Target, a Knr4/Smi1-like domain-containing protein from Cyanophyceae (possibly a single domain of it): MFTKKLLPCTQEQVCCLEQRFGLTFPVAYQEFLLWGGICAGGLFEGSNCFYKSLPELRQGAEELLNRDEFPELLPEDAFVFLIHQGYIFWFFRTSEGDDPPVYGYEEGAAPIPYTSVPFKKLSSSFSKFLAELLEEEVGVRKRLQE

Starting antibody Fv: VH: EVQLQQSGPELVQPGASVKISCKTSGYTLFIPYKHWVKQSHGKSLEWIGGISRFDGETSYKQSFKDKATLTVDKSSSTAYMELNSLTSEDSAVYYCATGRLLYWGQGTLVTVSA VL: DILLTQSPAILSVSPGERVSFSCRASQSVKKKLHWFQQRINGSPRLLIEYATTLASGIPSRFSGSGSGTDFTLTINSVESEDIADYYCQQSRRGPITFGSGTKLEIK

This is the structural model for those sequences.
Amino acid sequence: MFTKKLLPCTQEQVCCLEQRFGLTFPVAYQEFLLWGGICAGGLFEGSNCFYKSLPELRQGAEELLNRDEFPELLPEDAFVFLIHQGYIFWFFRTSEGDDPPVYGYEEGAAPIPYTSVPFKKLSSSFSKFLAELLEEEVGVRKRLQE
Amino acid sequence: EVQLQQSGPELVQPGASVKISCKTSGYTLFIPYKHWVKQSHGKSLEWIGGISRFDGETSYKQSFKDKATLTVDKSSSTAYMELNSLTSEDSAVYYCATGRLLYWGQGTLVTVSA
Amino acid sequence: DILLTQSPAILSVSPGERVSFSCRASQSVKKKLHWFQQRINGSPRLLIEYATTLASGIPSRFSGSGSGTDFTLTINSVESEDIADYYCQQSRRGPITFGSGTKLEIK
């Protein structure tokens, strides 16, 4: 039996990312990076959302939107923090505060007309989103352990 | 591994309504959308509509807009489809499926008897 | 709506034979055309994504080709377990639509 790793980014690594992107991360997202920004104990397994992947995610999301012929562009202030296997991405907008809403896109959404907004709001805040996902992860692990 | 479990078969009278459930088990992190598909006996598959589990927003094929109502219970990972004003033309197997149609429920037979 | 026309409605072949299923779209769907298998009393099962990409767990005897409006699913050596209905589906334009289906029978 082995335990999945939880490895945070250092403060220096967070600052390095901010310099690279020319922005200041929302506080809630900094807290995620300082908690599990390199590995998150199995959370998000199979996704690109950790330190080394982050610089490439916006381009990957833009490529998905283009090949799916989605009619809207990513907002200029969008920060893509997760891509799952090339067909889902999640982002927040840096202009929307220190605990911003989370938005998402799934491949195949372009032909299905949703009437409210071009990108689905998955949560009203990043911290609530992460807490909900952690609760789901803990629940799955408890069921597997009996 | 994702499994979609649908409610059992329904035998109903014309004019009645029926509500079909679709429960997703397993890891649901990357299943933001559920689709519903109709298959009449000996006929092809017809997309009815879809629903987002995160905000409940729906999209319908125009021909089903007044026939079907899709809802979701976020806490139980269960999506629902209600079919109203049933006629014999509504007799079919109804499936739920994930957004990329990769995972499908087992189907729910609805029979509208005269 | 994009109409997908499958032909023929029924294919009847012997085990081991090569068989091809045709799907024609009423307008270009580029490569956003997918193939499903449905065995009797079963749910649809994804075989091919994006015209040519074999889905996970699908035997290599299945292959897909085509783009635009004309698409082909091929089984290079039919086995008895391949008895099923086969559907194409497009995801380029809403609403999502399915083809009329082709039934595969084994002699």

The site combined a largely hydrophobic strand surface (Ile88, Trp90, Leu122), a helical face running from Phe129 to Val140, and a long loop from Glu107 to Pro118. Acidic residues, including Asp68, Glu69 and Glu106, and the basic Lys120 also lay within it. Antibody residues are marked HC (heavy chain) or LC (light chain) and numbered sequentially along each chain; unmarked residues belong to the target. The parent was the best design at each step. All structures were modeled, and every effect on binding is a prediction from them rather than a measurement.

## Mutant 1: LC R92H

LC Arg92, in CDR-L3, formed a salt bridge with Glu69. The histidine mutant was predicted to bind worse than the parent. It could not be placed reliably on the target, so its contacts were unknown. Histidine is shorter and mostly neutral, and probably could not sustain the charge pair.

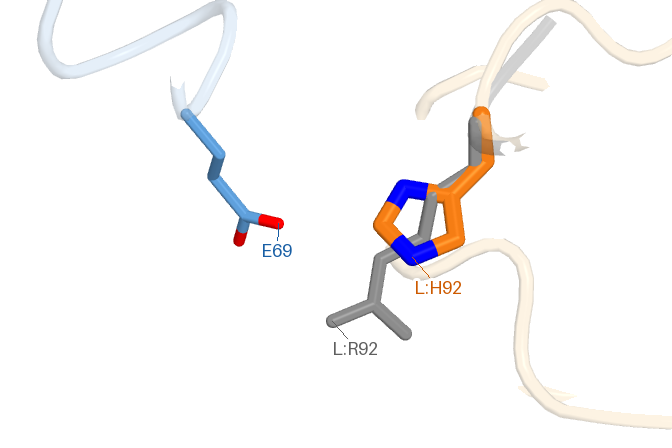
LC R92H near Glu69, with the old side chain in gray, the new one in orange and target residues in blue. These views use one predicted model apiece and draw its polar contacts as dashes; a bond that most other predictions lack is treated as absent in the text.

## Mutant 2: LC R92N

The same arginine, paired with Glu69, was replaced by asparagine. Predicted binding was far worse, and the binding geometry was again uncertain. Together, the two substitutions suggested a need for a long, positively charged side chain, and LC Arg92 was retained.

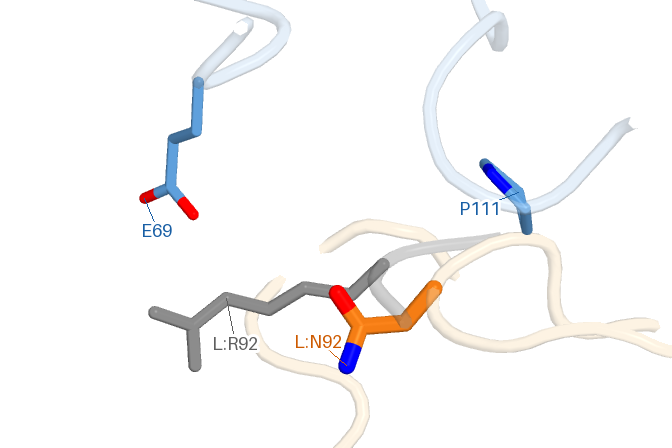
LC R92N with Glu69 and Pro111.

## Mutant 3: HC E57D

HC Glu57, in CDR-H2, lay against Tyr114 and Lys120 and formed a salt bridge with the lysine. This mutant was predicted to bind better and became the parent. The aspartate kept the salt bridge and added hydrogen bonds to Thr115 and Ser116, including the serine backbone, although LC Lys32 lost its salt bridge with Asp68. The shorter side chain apparently placed the carboxylate where it could engage both the loop and the lysine.

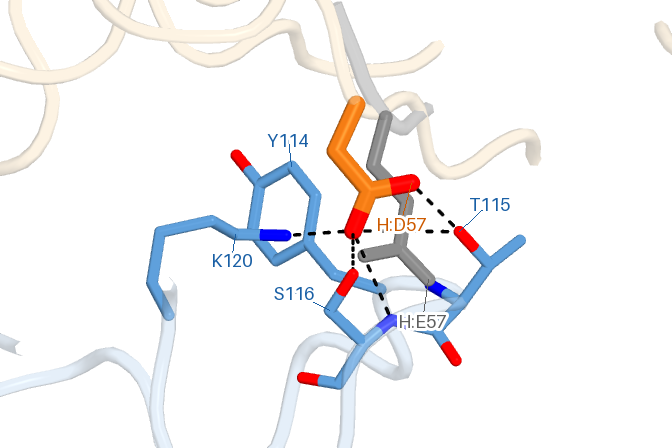
HC E57D with Tyr114, Thr115, Ser116 and Lys120.

## Mutant 4: HC F30L

HC Phe30, in CDR-H1, packed against Leu82, His84, Ile88 and Trp90. With leucine in its place, the antibody was predicted to bind far worse, and the edit was dropped. Leucine reached only His84 and Trp90, and neighboring HC Leu29 lost contact with Trp90. The smaller, nonaromatic side chain probably left this hydrophobic surface poorly covered.

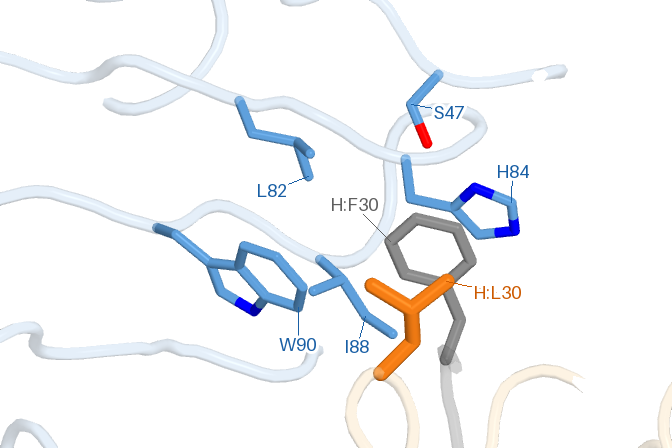
HC F30L with Ser47, Leu82, His84, Ile88 and Trp90.

## Mutant 5: HC T58Y

HC Thr58, in CDR-H2, only grazed Tyr114 and Thr115. The tyrosine mutant was predicted to bind better, so the edit joined HC E57D in the parent. Tyrosine packed against Thr115, and the HC Thr28 backbone gained a hydrogen bond to Glu136, while HC Arg53 lost its salt bridge to that glutamate. The larger side chain may have helped by turning a marginal contact into a firm one.

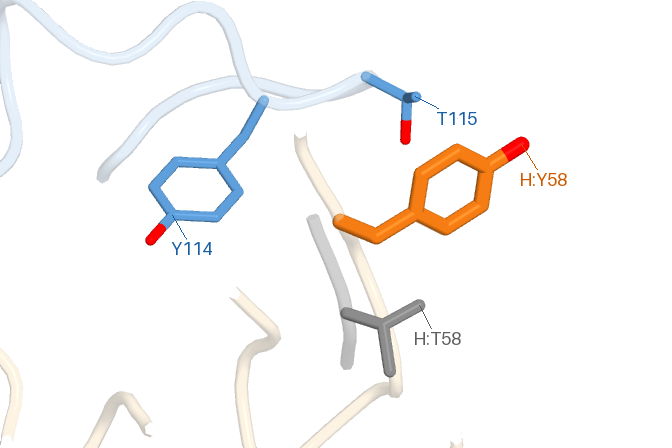
HC T58Y with Tyr114 and Thr115.

## Mutant 6: HC Y33V

HC Tyr33, in CDR-H1, contacted Ala109, Tyr114 and Lys120 and hydrogen-bonded to the Pro118 backbone. Valine was predicted to bind far worse and was not kept. It made no persistent contact with the target, the antibody shifted, and HC Thr28 lost its hydrogen bonds to Glu136. Valine presumably lacked both the reach and the hydroxyl needed to engage the loop.

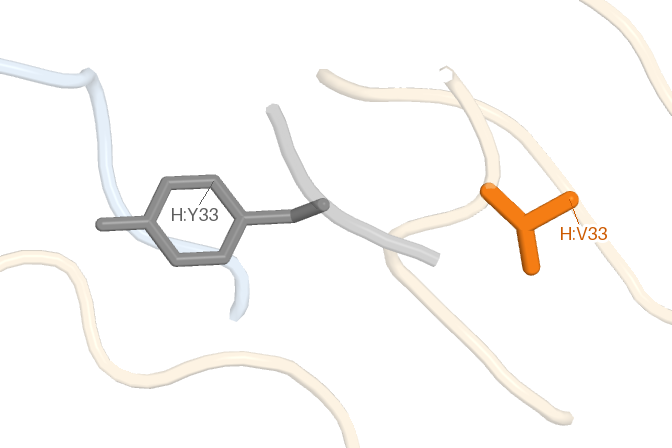
HC Y33V, with the old binder superimposed on the new pose and no target residue near enough to be drawn.

## Mutant 7: HC F30Y

In this parent, HC Phe30 rested against His84, Ile88 and Trp90. Adding a hydroxyl gave a mutant predicted to bind far worse, and phenylalanine stayed. The antibody moved, placing the tyrosine against Trp90, Phe129 and Leu133 and separating HC Tyr27 from Glu137 and Val140. Taken with the leucine result, this suggested a closely fitting site that required a full ring but had no room for a polar tip.

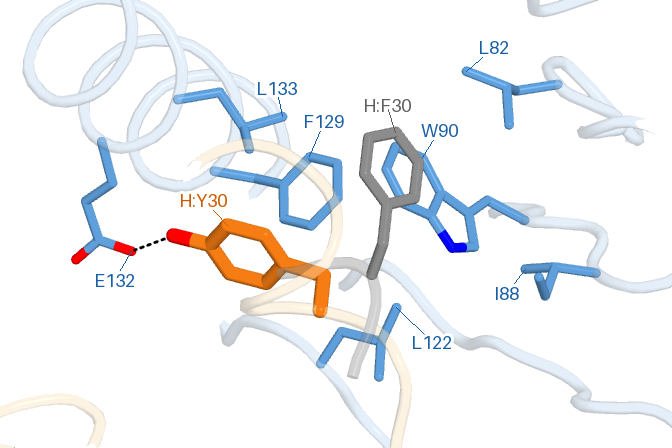
HC F30Y with Leu82, Ile88, Trp90, Leu122, Phe129, Glu132 and Leu133.

## Mutant 8: LC G94Q

LC Gly94, in CDR-L3, shared a backbone-to-backbone hydrogen bond with Pro111. The prediction for glutamine was far worse binding, and the parent was unchanged. In a shifted pose, glutamine merely brushed Gly108, Ala109 and Ala110, and both the Pro111 bond and the HC Tyr27 contacts with Glu137 and Val140 were lost. Glycine probably allowed a close approach or backbone conformation that glutamine could not match.

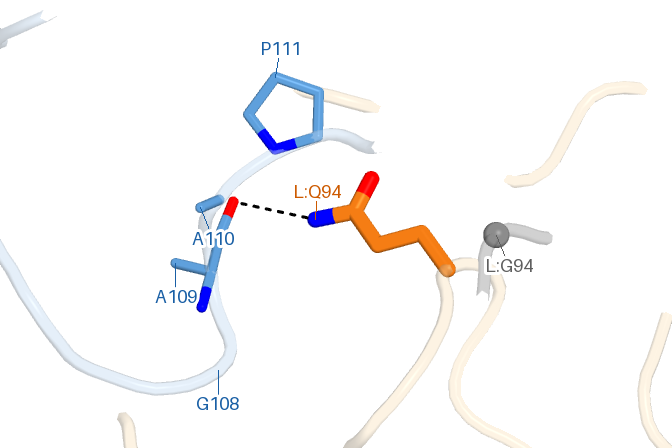
LC G94Q with Gly108, Ala109, Ala110 and Pro111.

## Mutant 9: HC S59T

HC Ser59, in CDR-H2, sat against Tyr114. The threonine mutant was predicted to bind worse and was set aside. Threonine made only glancing contact with Ile112, and HC Tyr27 again lost Glu137 and Val140. The added methyl may have crowded the target loop, although the local contacts did not explain the distant losses.

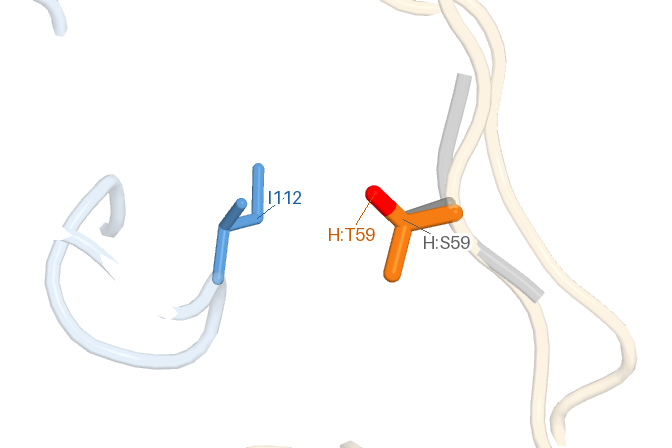
HC S59T near Ile112, with the old binder superimposed on the new pose.

## Mutant 10: LC Y50A

LC Tyr50, in CDR-L2, both packed against and hydrogen-bonded to Glu107. Truncated to alanine, it gave far worse predicted binding, so tyrosine was retained. No dependable arrangement of the complex emerged. The loss of the Glu107 interaction was the likely cause, but the contributions of the ring and hydroxyl could not be separated.

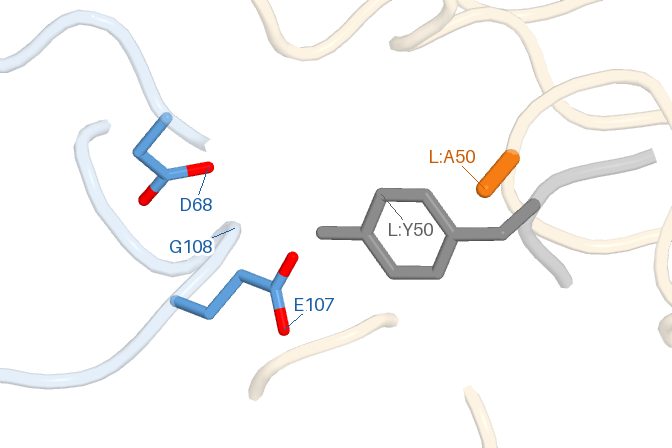
LC Y50A with Asp68, Glu107 and Gly108.

## Mutant 11: HC P32I

HC Pro32, in CDR-H1, contacted only Glu106. The isoleucine mutant was predicted to bind far better and became the parent, which now carried HC E57D+T58Y+P32I. Isoleucine packed among Ile88, Gly104, Tyr105, Glu106, Lys120 and Leu122. The backbones of HC Ile32 and HC Tyr33 formed hydrogen bonds to Glu106, and HC Tyr58 gained a backbone-to-backbone bond with Thr115. The edit probably helped in two ways, by filling space over the strands and by supplying the backbone NH that proline lacks.

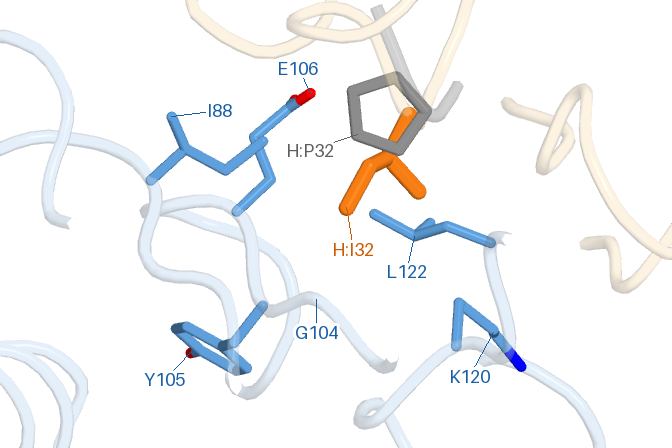
HC P32I with Ile88, Gly104, Tyr105, Glu106, Lys120 and Leu122.

## Mutant 12: HC S59P

HC Ser59 now hydrogen-bonded to the Pro113 backbone as well as touching Tyr114. Proline was predicted to bind worse, and serine remained. The proline contacted Ile112 and Tyr114 but could not donate the hydrogen bond, and HC Asp57 lost packing against Tyr114, Ser116 and Lys120. As with threonine, extra bulk seemed to disturb the close fit against this loop.

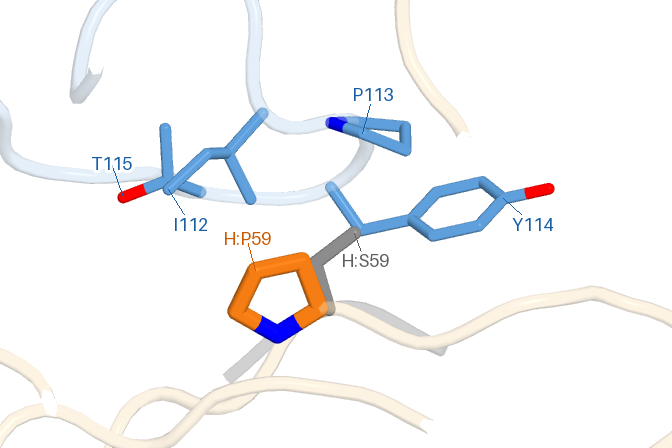
HC S59P with Ile112, Pro113, Tyr114 and Thr115.

## Mutant 13: LC K32H

LC Lys32, in CDR-L1, formed a hydrogen bond to the Arg67 backbone and a salt bridge with Glu69. The histidine mutant was predicted to bind about as well as the parent and did not replace it. Histidine kept the hydrogen bond but not the salt bridge, while LC Tyr50 gained contact with Arg67. This charge may have been dispensable because LC Lys30 and LC Arg92 also paired with Glu69.

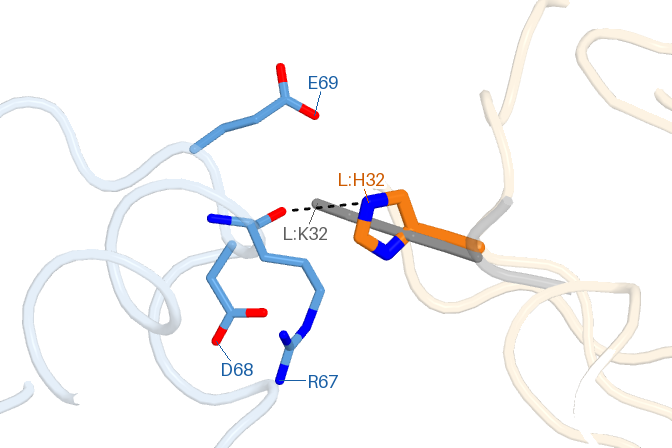
LC K32H with Arg67, Asp68 and Glu69.

## Mutant 14: HC L29M

HC Leu29, in CDR-H1, lay against Phe129, Glu132 and Leu133, with its backbone hydrogen-bonded to Glu136. Methionine left predicted binding essentially unchanged and was not adopted. It exchanged the Glu132 contact for one with Trp90 and preserved the rest, suggesting that either hydrophobic side chain suited this helical face.

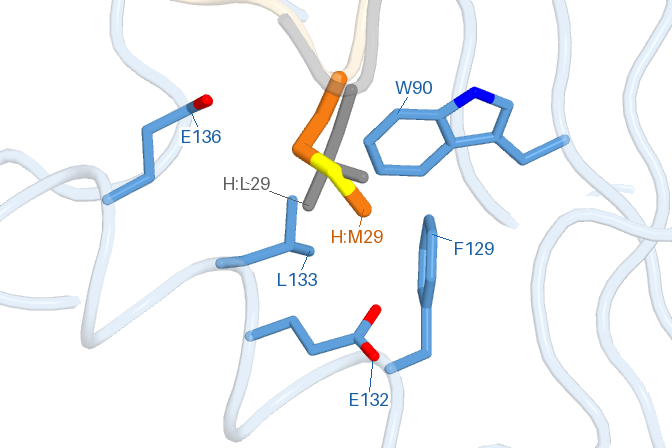
HC L29M with Trp90, Phe129, Glu132, Leu133 and Glu136.

## Final design and preferences of the site

The best design was mutant 11, carrying HC P32I+E57D+T58Y. It was predicted to bind far better than the starting antibody, with a confidently modeled interface.

Final sequence: VH: EVQLQQSGPELVQPGASVKISCKTSGYTLFIIYKHWVKQSHGKSLEWIGGISRFDGDYSYKQSFKDKATLTVDKSSSTAYMELNSLTSEDSAVYYCATGRLLYWGQGTLVTVSA VL: DILLTQSPAILSVSPGERVSFSCRASQSVKKKLHWFQQRINGSPRLLIEYATTLASGIPSRFSGSGSGTDFTLTINSVESEDIADYYCQQSRRGPITFGSGTKLEIK

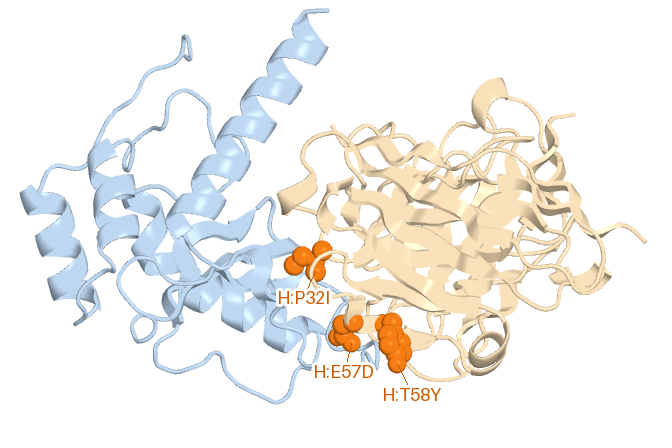
The final complex, with the target in pale blue, the antibody in pale orange and side chains that differ from the start as orange spheres.

On the strands and adjoining helix, the predictions favored closely fitting hydrophobic residues in CDR-H1: phenylalanine at HC 30 against His84 and Trp90, isoleucine at HC 32 with its backbone free to bond to Glu106, and leucine or methionine at HC 29. Along the long loop, they favored tyrosine at HC 33, HC 58 and LC 50, aspartate at HC 57 linking Thr115, Ser116 and Lys120, and small residues where the chains approached closely, namely serine at HC 59 and glycine at LC 94. Near Glu69, they favored arginine at LC 92, whereas LC 32 tolerated histidine in place of lysine.

The predictions argued against shrinking HC Tyr33 or LC Tyr50, replacing HC Phe30 with leucine or tyrosine, and removing the charge at LC 92. They also disfavored added bulk at HC 59 or LC 94, and proline at HC 32 or HC 59, where the preferred residues could donate hydrogen bonds to the target.